# Varying a minibinder against a group II intron maturase-specific domain

The target is a group II intron maturase-specific domain-containing protein from Bacilli.

Target sequence: MTKPNDPDMKFLGFGFFKDYQADLYKARPHQKKSLESLKFKLKQLTRKNWSVDTKYQVERINQLIRGWVKYFRVGYMKKTALGKIDAHTRFRLRMCIWKKWKTAKNRRRNLIKLGMDRYSAYKNSHTSKGVARTAYSWILTTTITNERLAKFGLISGEQHYIKVHT

Starting binder sequence: DDEVSELFDQLFDVVIDAADEGDSPSVARIIDRYERRFNAAVMRGASPDELRRIIREYREALAANQ

Here is the predicted structure of the unmutated complex.
């Protein structure tokens, strides 16, 4: 918790680090703390017990990412971090989608709909893998693809940063 | 299941903890190398203990990179 009337170090750092942007040591704590905050908020929007429509969930994730990228347009943002945020967002959303399908029957039906052959869909819908392993594996990365998530409306923080800052 | 999900959070923590080290080619290579190793281990069904070991080695590799 910040002190009364003291500016947040992150807030103060925007003006300060703009004047001293060659000083990498002064920039490091702001990026880490900002990423930790983003991770926490993203986790809340992708929690396993939140029964909300996927479209609404994506809209909330987009608002979070847009707001976060906007705050960093005056500072430096590592390109590697932007790509990792996007990968982590997709991973967590895939977990949520897999959980919403619930049953082996629903999972098989959706995997086939998303282009998996019938035999693989049957086998993988009965997987003993937990939701995290399934979402990180080819089972969901080749069906709930980056392209399909983008067509559904999920933005890329990396691409949004380029758009806003160029 | 919950244990593995936490390990993916920890994998992301490695990137967060390295955010202040810069975008050098050597940092990028370490990140790519260890994330590929983690992915491959997950695909093989590796135990949580093995996944934790990969994360520890990843942090050590970044710490050793100056």
């Amino acid at each position: 918790m910040t002190k009364p009337n003291d500016p947040d170090m992150k807030f103060l750092g925007f003006g300060f680090f703009k004047d001293y942007q060659a000083d990498l040591y002064k920039a490091r704590p702001h990026q880490k703390k900002s990423l930790e905050s983003l991770k926490f908020k993203l986790k809340q929007l992708t929690r396993k017990n939140w029964s909300v429509d996927t479209k609404y969930q994506v809209e909330r994730i987009n608002q979070l990412i847009r707001g976060w990228v906007k705050y960093f347009r005056v500072g430096y943002m590592k390109k590697t971090a932007l790509g990792k945020i996007d990968a982590h967002t997709r991973f967590r959303l895939r977990m949520c989608i897999w959980k919403k399908w619930k049953t082996a029957k629903n999972r098989r039906r959706n995997l086939i709909k998303l282009g998996m052959d019938r035999y693989s869909a049957y086998k993988n819908s009965h997987t003993s893998k937990g939701v995290a392993r399934t979402a990180y594996s080819w089972i969901l990365t080749t069906t709930i693809t980056n392209e399909r998530l983008a067509k559904f409306g999920l933005i890329s923080g990396e691409q949004h940063y380029i758009k806003v800052h160029t | 299941d919950d244990e593995v999900s936490e390990l993916f959070d920890q994998l992301f923590d490695v990137v967060i903890d390295a955010a202040d080290e810069g975008d050098s080619p050597s940092v990028a290579r370490i990140i790519d190398r260890y994330e590929r190793r983690f992915n491959a281990a997950v695909m093989r069904g590796a135990s949580p203990d093995e996944l934790r070991r990969i994360i520890r080695e990843y942090r050590e590799a970044l710490a050793a990179n100056q």

Every structure and binding outcome here is a computed prediction, not a measurement.

## Design 1: A to L at position 46

In the prediction, this mutation seems to hurt binding badly. The binder's A46 sits in a loop, where its backbone hydrogen-bonds to target R133. With leucine, the binder cannot be placed reliably. The loop may lack room for a larger side chain, though no contacts are available to confirm this. The starting design remains the incumbent, the best so far.

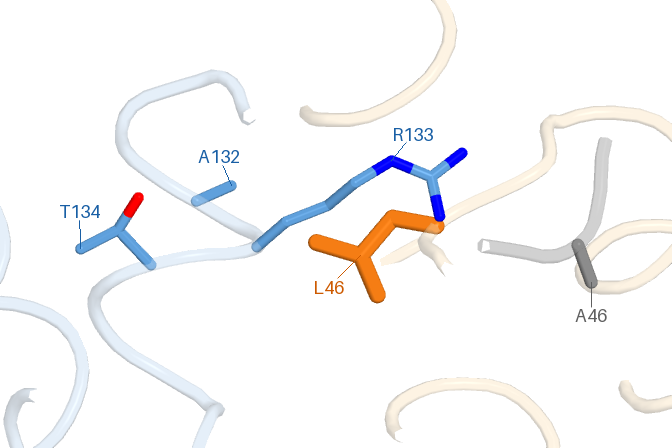
A to L at position 46, laid onto the earlier pose, with the old side chain gray, the new one orange and target A132, R133 and T134 blue. In every panel, a dashed line is a polar contact in that particular model; a bond that most other predictions lack is treated as absent in the text.

## Design 2: G to N at position 45

This variant is predicted to preserve affinity. The loop glycine only grazes target R133, whereas asparagine rests against target K129. Elsewhere, the backbones of binder A19 and E21 gain hydrogen bonds to target K78. The added contacts bring no clear advantage, so glycine stays.

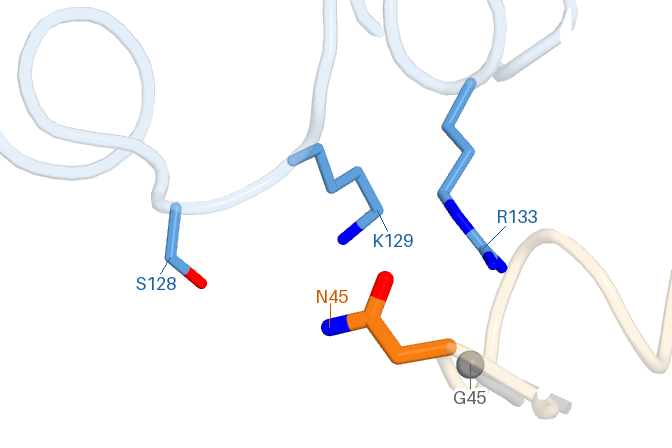
G to N at position 45, with target S128, K129 and R133.

## Design 3: D to Q at position 9

Against the incumbent, glutamine likely loses on modelled binding, by a wide margin. D9, in the binder's first helix, forms salt bridges with target K43 and R92. The variant adopts a different pose, with Q9 hydrogen-bonded to the backbone of target V74. The negative charge probably anchors the original arrangement, and D9 is kept.

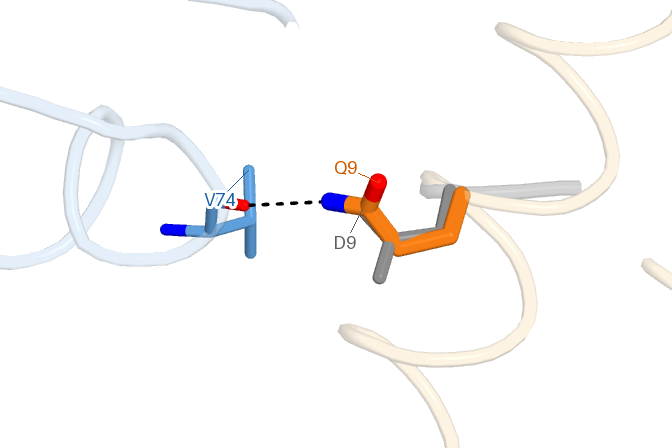
D to Q at position 9, with the old binder laid onto the new pose and target V74 shown.

## Design 4: I to W at position 16

Tryptophan seems to hurt predicted binding. I16, in the first helix, lies against target K32, L35, E36 and K39. The larger ring keeps L35 and K39 but trades the others for target A81 and I85, while binder D9 loses its contacts with target K39. The bulk may disturb how the helix sits, so isoleucine stays.

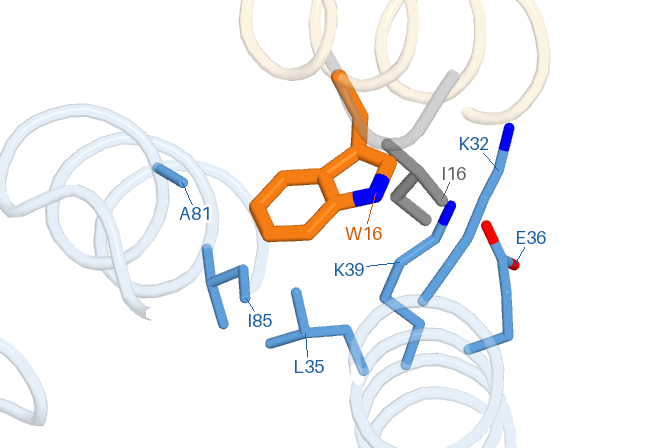
I to W at position 16, with target K32, L35, E36, K39, A81 and I85.

## Design 5: F to I at position 8

This variant is computed to be strongly affinity-enhancing. F8, in the first helix, meets target F91, A132 and Y136, and isoleucine keeps the aromatic partners. Farther along, binder I16 gains target I85, binder A19 gains target A81, and binder D17 switches its salt bridge from target K32 to K39. A smaller hydrophobic side chain may let the whole helix settle better. This design becomes the incumbent.

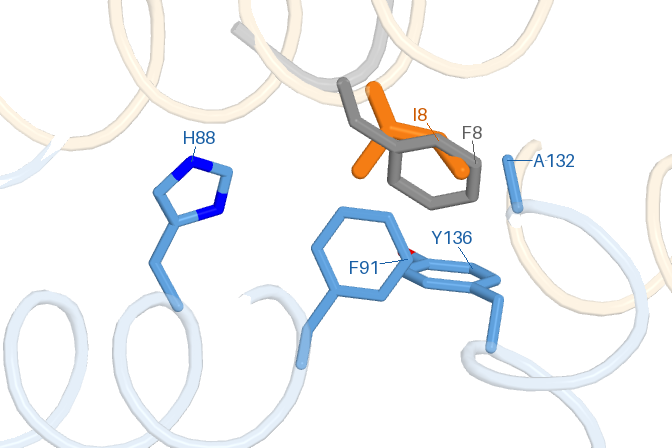
F to I at position 8, with target H88, F91, A132 and Y136.

## Design 6: F to G at position 12

Against the new incumbent, glycine likely ties on predicted binding. F12 reaches from the first helix to target K39, I85 and H88, while glycine retains only a faint contact with H88. The contacts do not explain why losing the ring costs so little. The mutation is not carried forward.

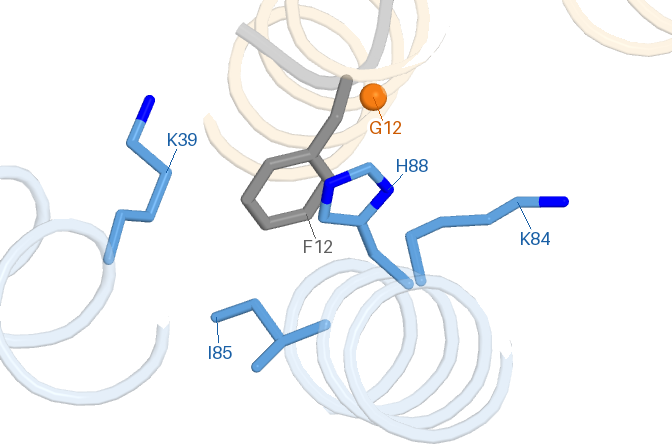
F to G at position 12, with target K39, K84, I85 and H88.

## Design 7: D to L at position 9

Leucine seems to damage modelled binding severely. The salt bridges to target K43 and R92 disappear, along with a hydrogen bond to target H88, and in the altered pose L9 just brushes target V74. Leucine resembles aspartate in shape but is nonpolar, which again suggests that charge matters here. D9 stays.

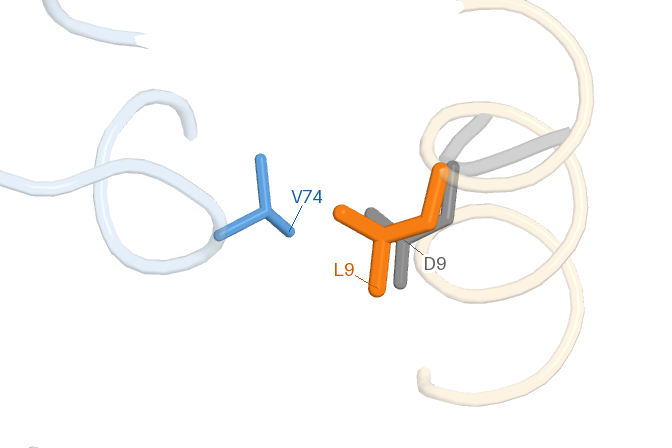
D to L at position 9, with the old binder laid onto the new pose and target V74 shown.

## Design 8: F to L at position 12

This variant is predicted to lower affinity. Leucine keeps target H88 and exchanges target K39 and I85 for F91, while binder D9 loses its salt bridge to target K43. Since glycine is tolerated, lost bulk is an unlikely cause. Leucine may instead nudge the helix away from its preferred position. F12 is retained.

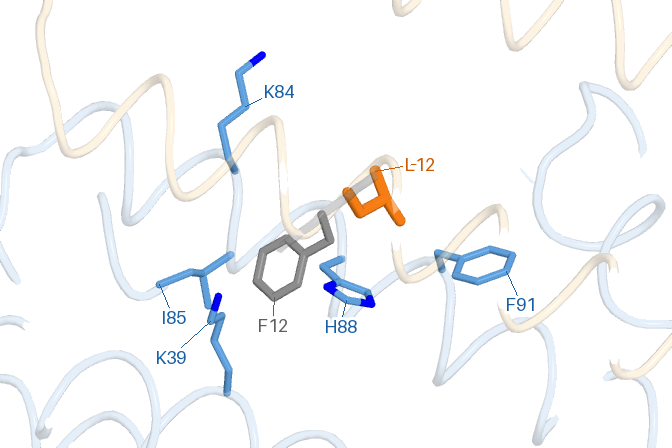
F to L at position 12, with target K39, K84, I85, H88 and F91.

## Design 9: S to R at position 5

Against the incumbent, arginine is expected to lose heavily on binding. S5, early in the first helix, lightly touches target R92, M95 and A132, and the variant has no dependable pose. A long, positive side chain could crowd this spot or repel target R92. Serine stays.

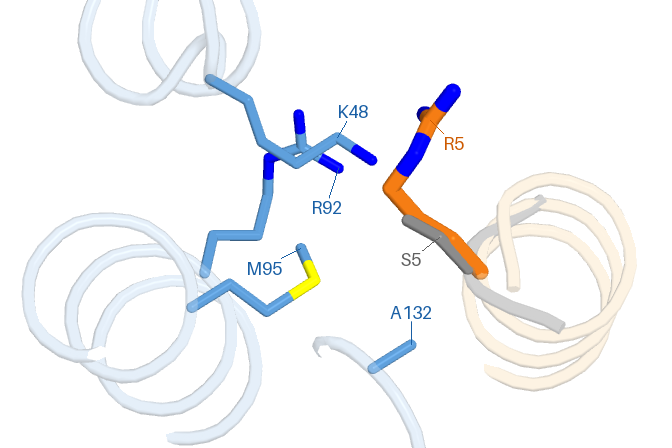
S to R at position 5, with target K48, R92, M95 and A132.

## Design 10: G to S at position 22

Serine seems to help predicted binding. In the loop after the first helix, both glycine and serine only skim target K78, although binder L11 now reaches target Y136. Serine might restrain the flexible loop, but the local contacts offer no clear explanation. This design, carrying I8 and S22, becomes the incumbent.

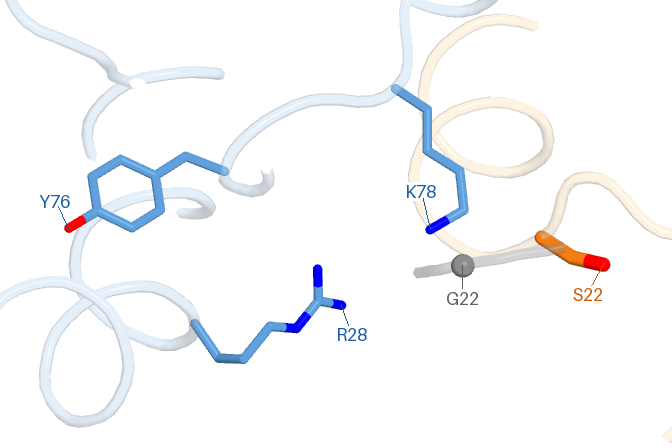
G to S at position 22, with target R28, Y76 and K78.

## Design 11: A to R at position 19

This variant is modelled as affinity-preserving. Near the end of the first helix, alanine and arginine both lean on target T80 and A81. There appears to be room for a long side chain but no new partner for its charge. The incumbent is unchanged.

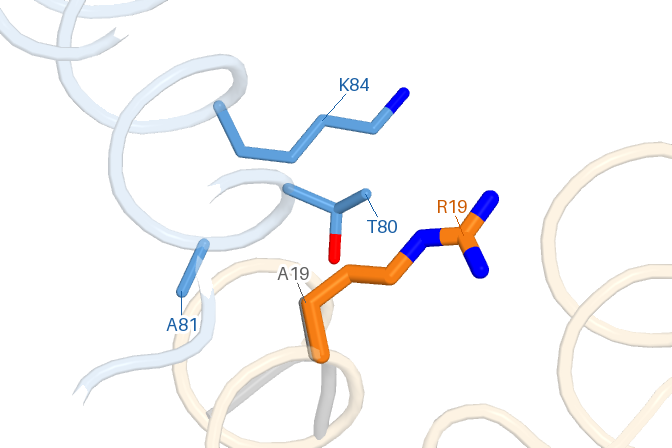
A to R at position 19, with target T80, A81 and K84.

## Design 12: D to G at position 23

Against the incumbent, glycine likely loses on computed binding. The loop aspartate lies against target K78, whereas glycine finds no lasting partner. Binder I8, D9 and L11 also lose packing against target A132, H88 and Y136, respectively, despite gains nearer the binder's N-terminus. An acid beside the lysine may help position the binder, and D23 is kept.

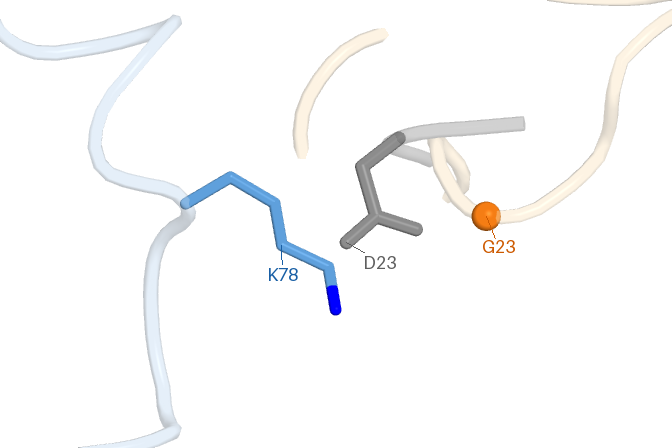
D to G at position 23, with target K78.

## Design 13: D to Y at position 20

Tyrosine seems not to matter for predicted binding. D20, late in the first helix, hydrogen-bonds to target Q31 and touches target L35. Tyrosine spreads across target K32, L35 and M77 and makes a backbone hydrogen bond to target K78. The new contacts plausibly offset the lost one, and the incumbent stands.

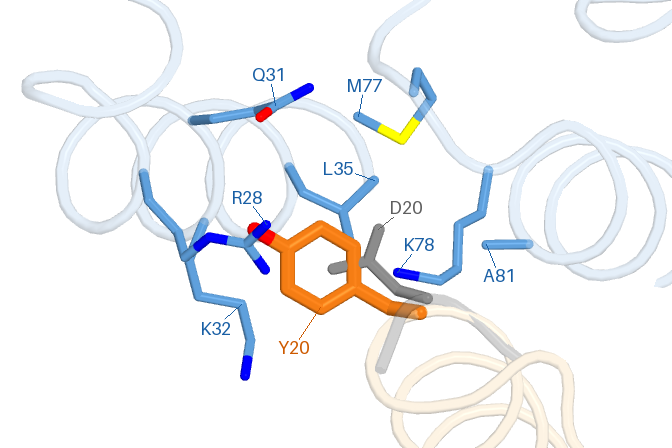
D to Y at position 20, with target Q31, K32, L35, M77 and K78.

## Design 14: D to Q at position 23

This variant is computed to be affinity-lowering. Glutamine contacts target M77 in place of K78. Binder F12 gains target K39 and I85, but binder I8, D9 and L11 lose the same packing as with glycine. Both neutral replacements thus point to a role for aspartate's charge, and D23 stays.

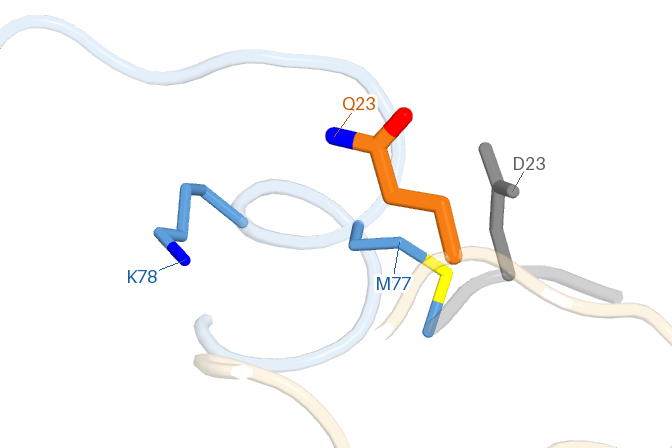
D to Q at position 23, with target M77 and K78.

## Design 15: D to H at position 9

Against the incumbent, histidine likely falls far behind on predicted binding. Aspartate engages target K43, R92 and H88, while the variant yields no trustworthy placement. A bulkier, mostly neutral ring presumably cannot replace an acid between positive side chains, consistent with glutamine and leucine. D9 is retained.

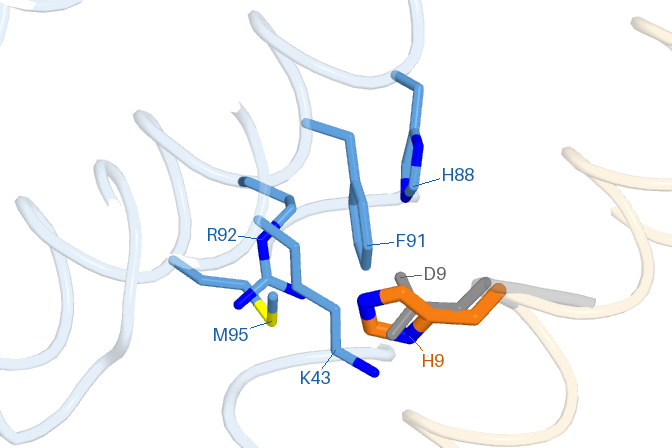
D to H at position 9, with target K43, H88, F91, R92 and M95.

## Design 16: D to N at position 17

Asparagine seems to make little difference to modelled binding. D17, in the first helix, forms a salt bridge with target K39 but sits near the negative target E36. Asparagine hydrogen-bonds to K39 instead. Removing attraction and repulsion together may roughly cancel out. The incumbent stays.

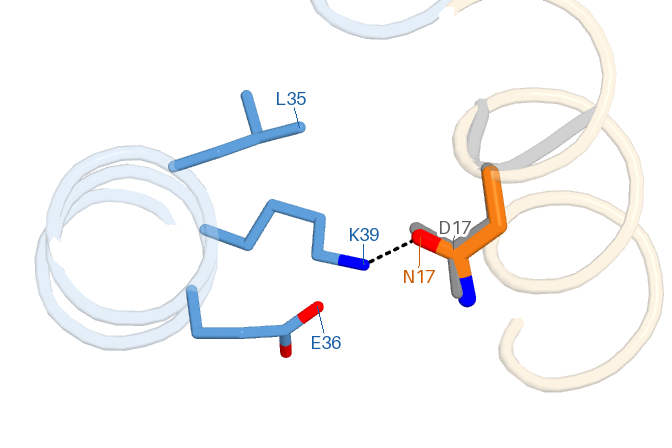
D to N at position 17, with target L35, E36 and K39.

## Design 17: G to Y at position 45

This variant is expected to preserve affinity. Where glycine hardly reaches target R133, tyrosine lies against both R133 and target K129 and hydrogen-bonds to the latter. As with asparagine, extra contact from this loop appears to add little, so the mutation is set aside.

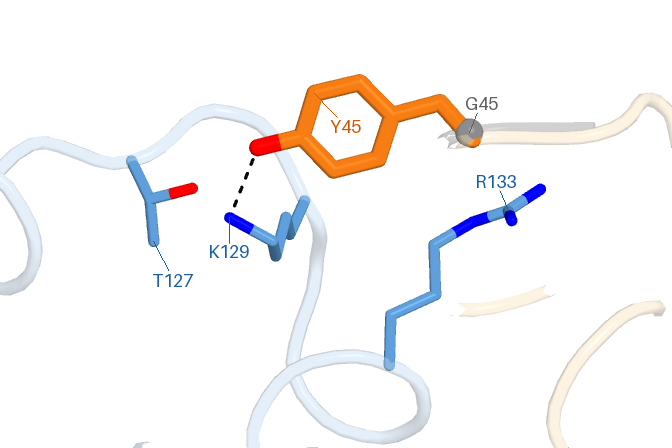
G to Y at position 45, with target T127, K129 and R133.

## Design 18: D to F at position 20

Against the incumbent, phenylalanine likely ties on predicted binding. It gives up the hydrogen bond to target Q31 and covers target Q31, K32, L35 and M77, while binder L11 loses target Y136. As with tyrosine, aromatic packing seems an even trade for the polar contact. D20 stays.

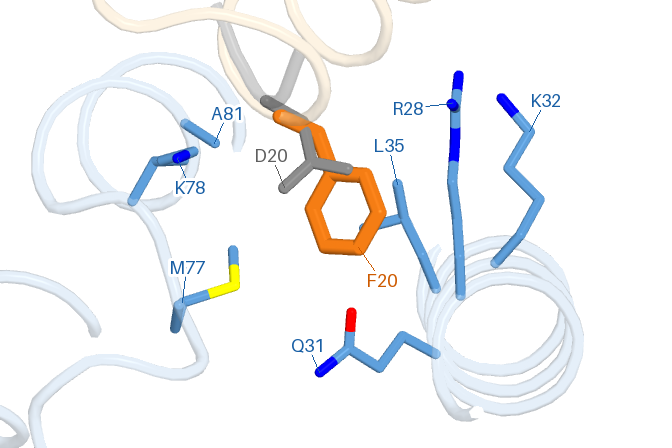
D to F at position 20, with target Q31, K32, L35 and M77.

## The best design and what the target favors

The best design overall is design 10, which combines F to I at position 8 with G to S at position 22. Its interface is modelled with confidence, and it is predicted to bind far better than the start.

Final binder sequence: DDEVSELIDQLFDVVIDAADESDSPSVARIIDRYERRFNAAVMRGASPDELRRIIREYREALAANQ

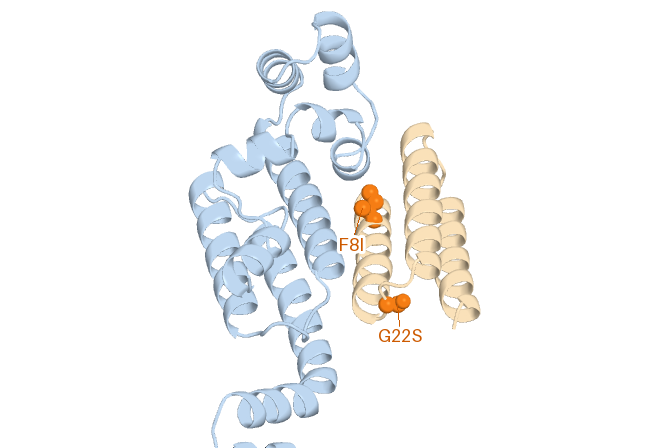
The final complex, with the target pale blue, the binder pale orange and the side chains that differ from the start as orange spheres.

The predictions favor a first helix that combines acidic and hydrophobic side chains. The clearest preference is for aspartate at position 9, facing target K43, R92 and H88. Isoleucine is favored over the aromatic alternatives tried at position 8, against target F91 and Y136, and at position 16, against target L35 and K39. In the following loop, the predictions prefer serine at position 22 and aspartate at position 23, beside target K78. From the second helix, binder F38, N39 and V42 also meet target Y136, though their importance is untested.

The predictions disfavor removing the acid at position 9 or 23, and placing arginine at 5, leucine at 12 or 46, or tryptophan at 16. They tolerate glycine at 12 and the mutations tried at 17, 19, 20 and 45. Overall, they favor keeping the key acids and fitting compact hydrophobic side chains over simply adding contacts.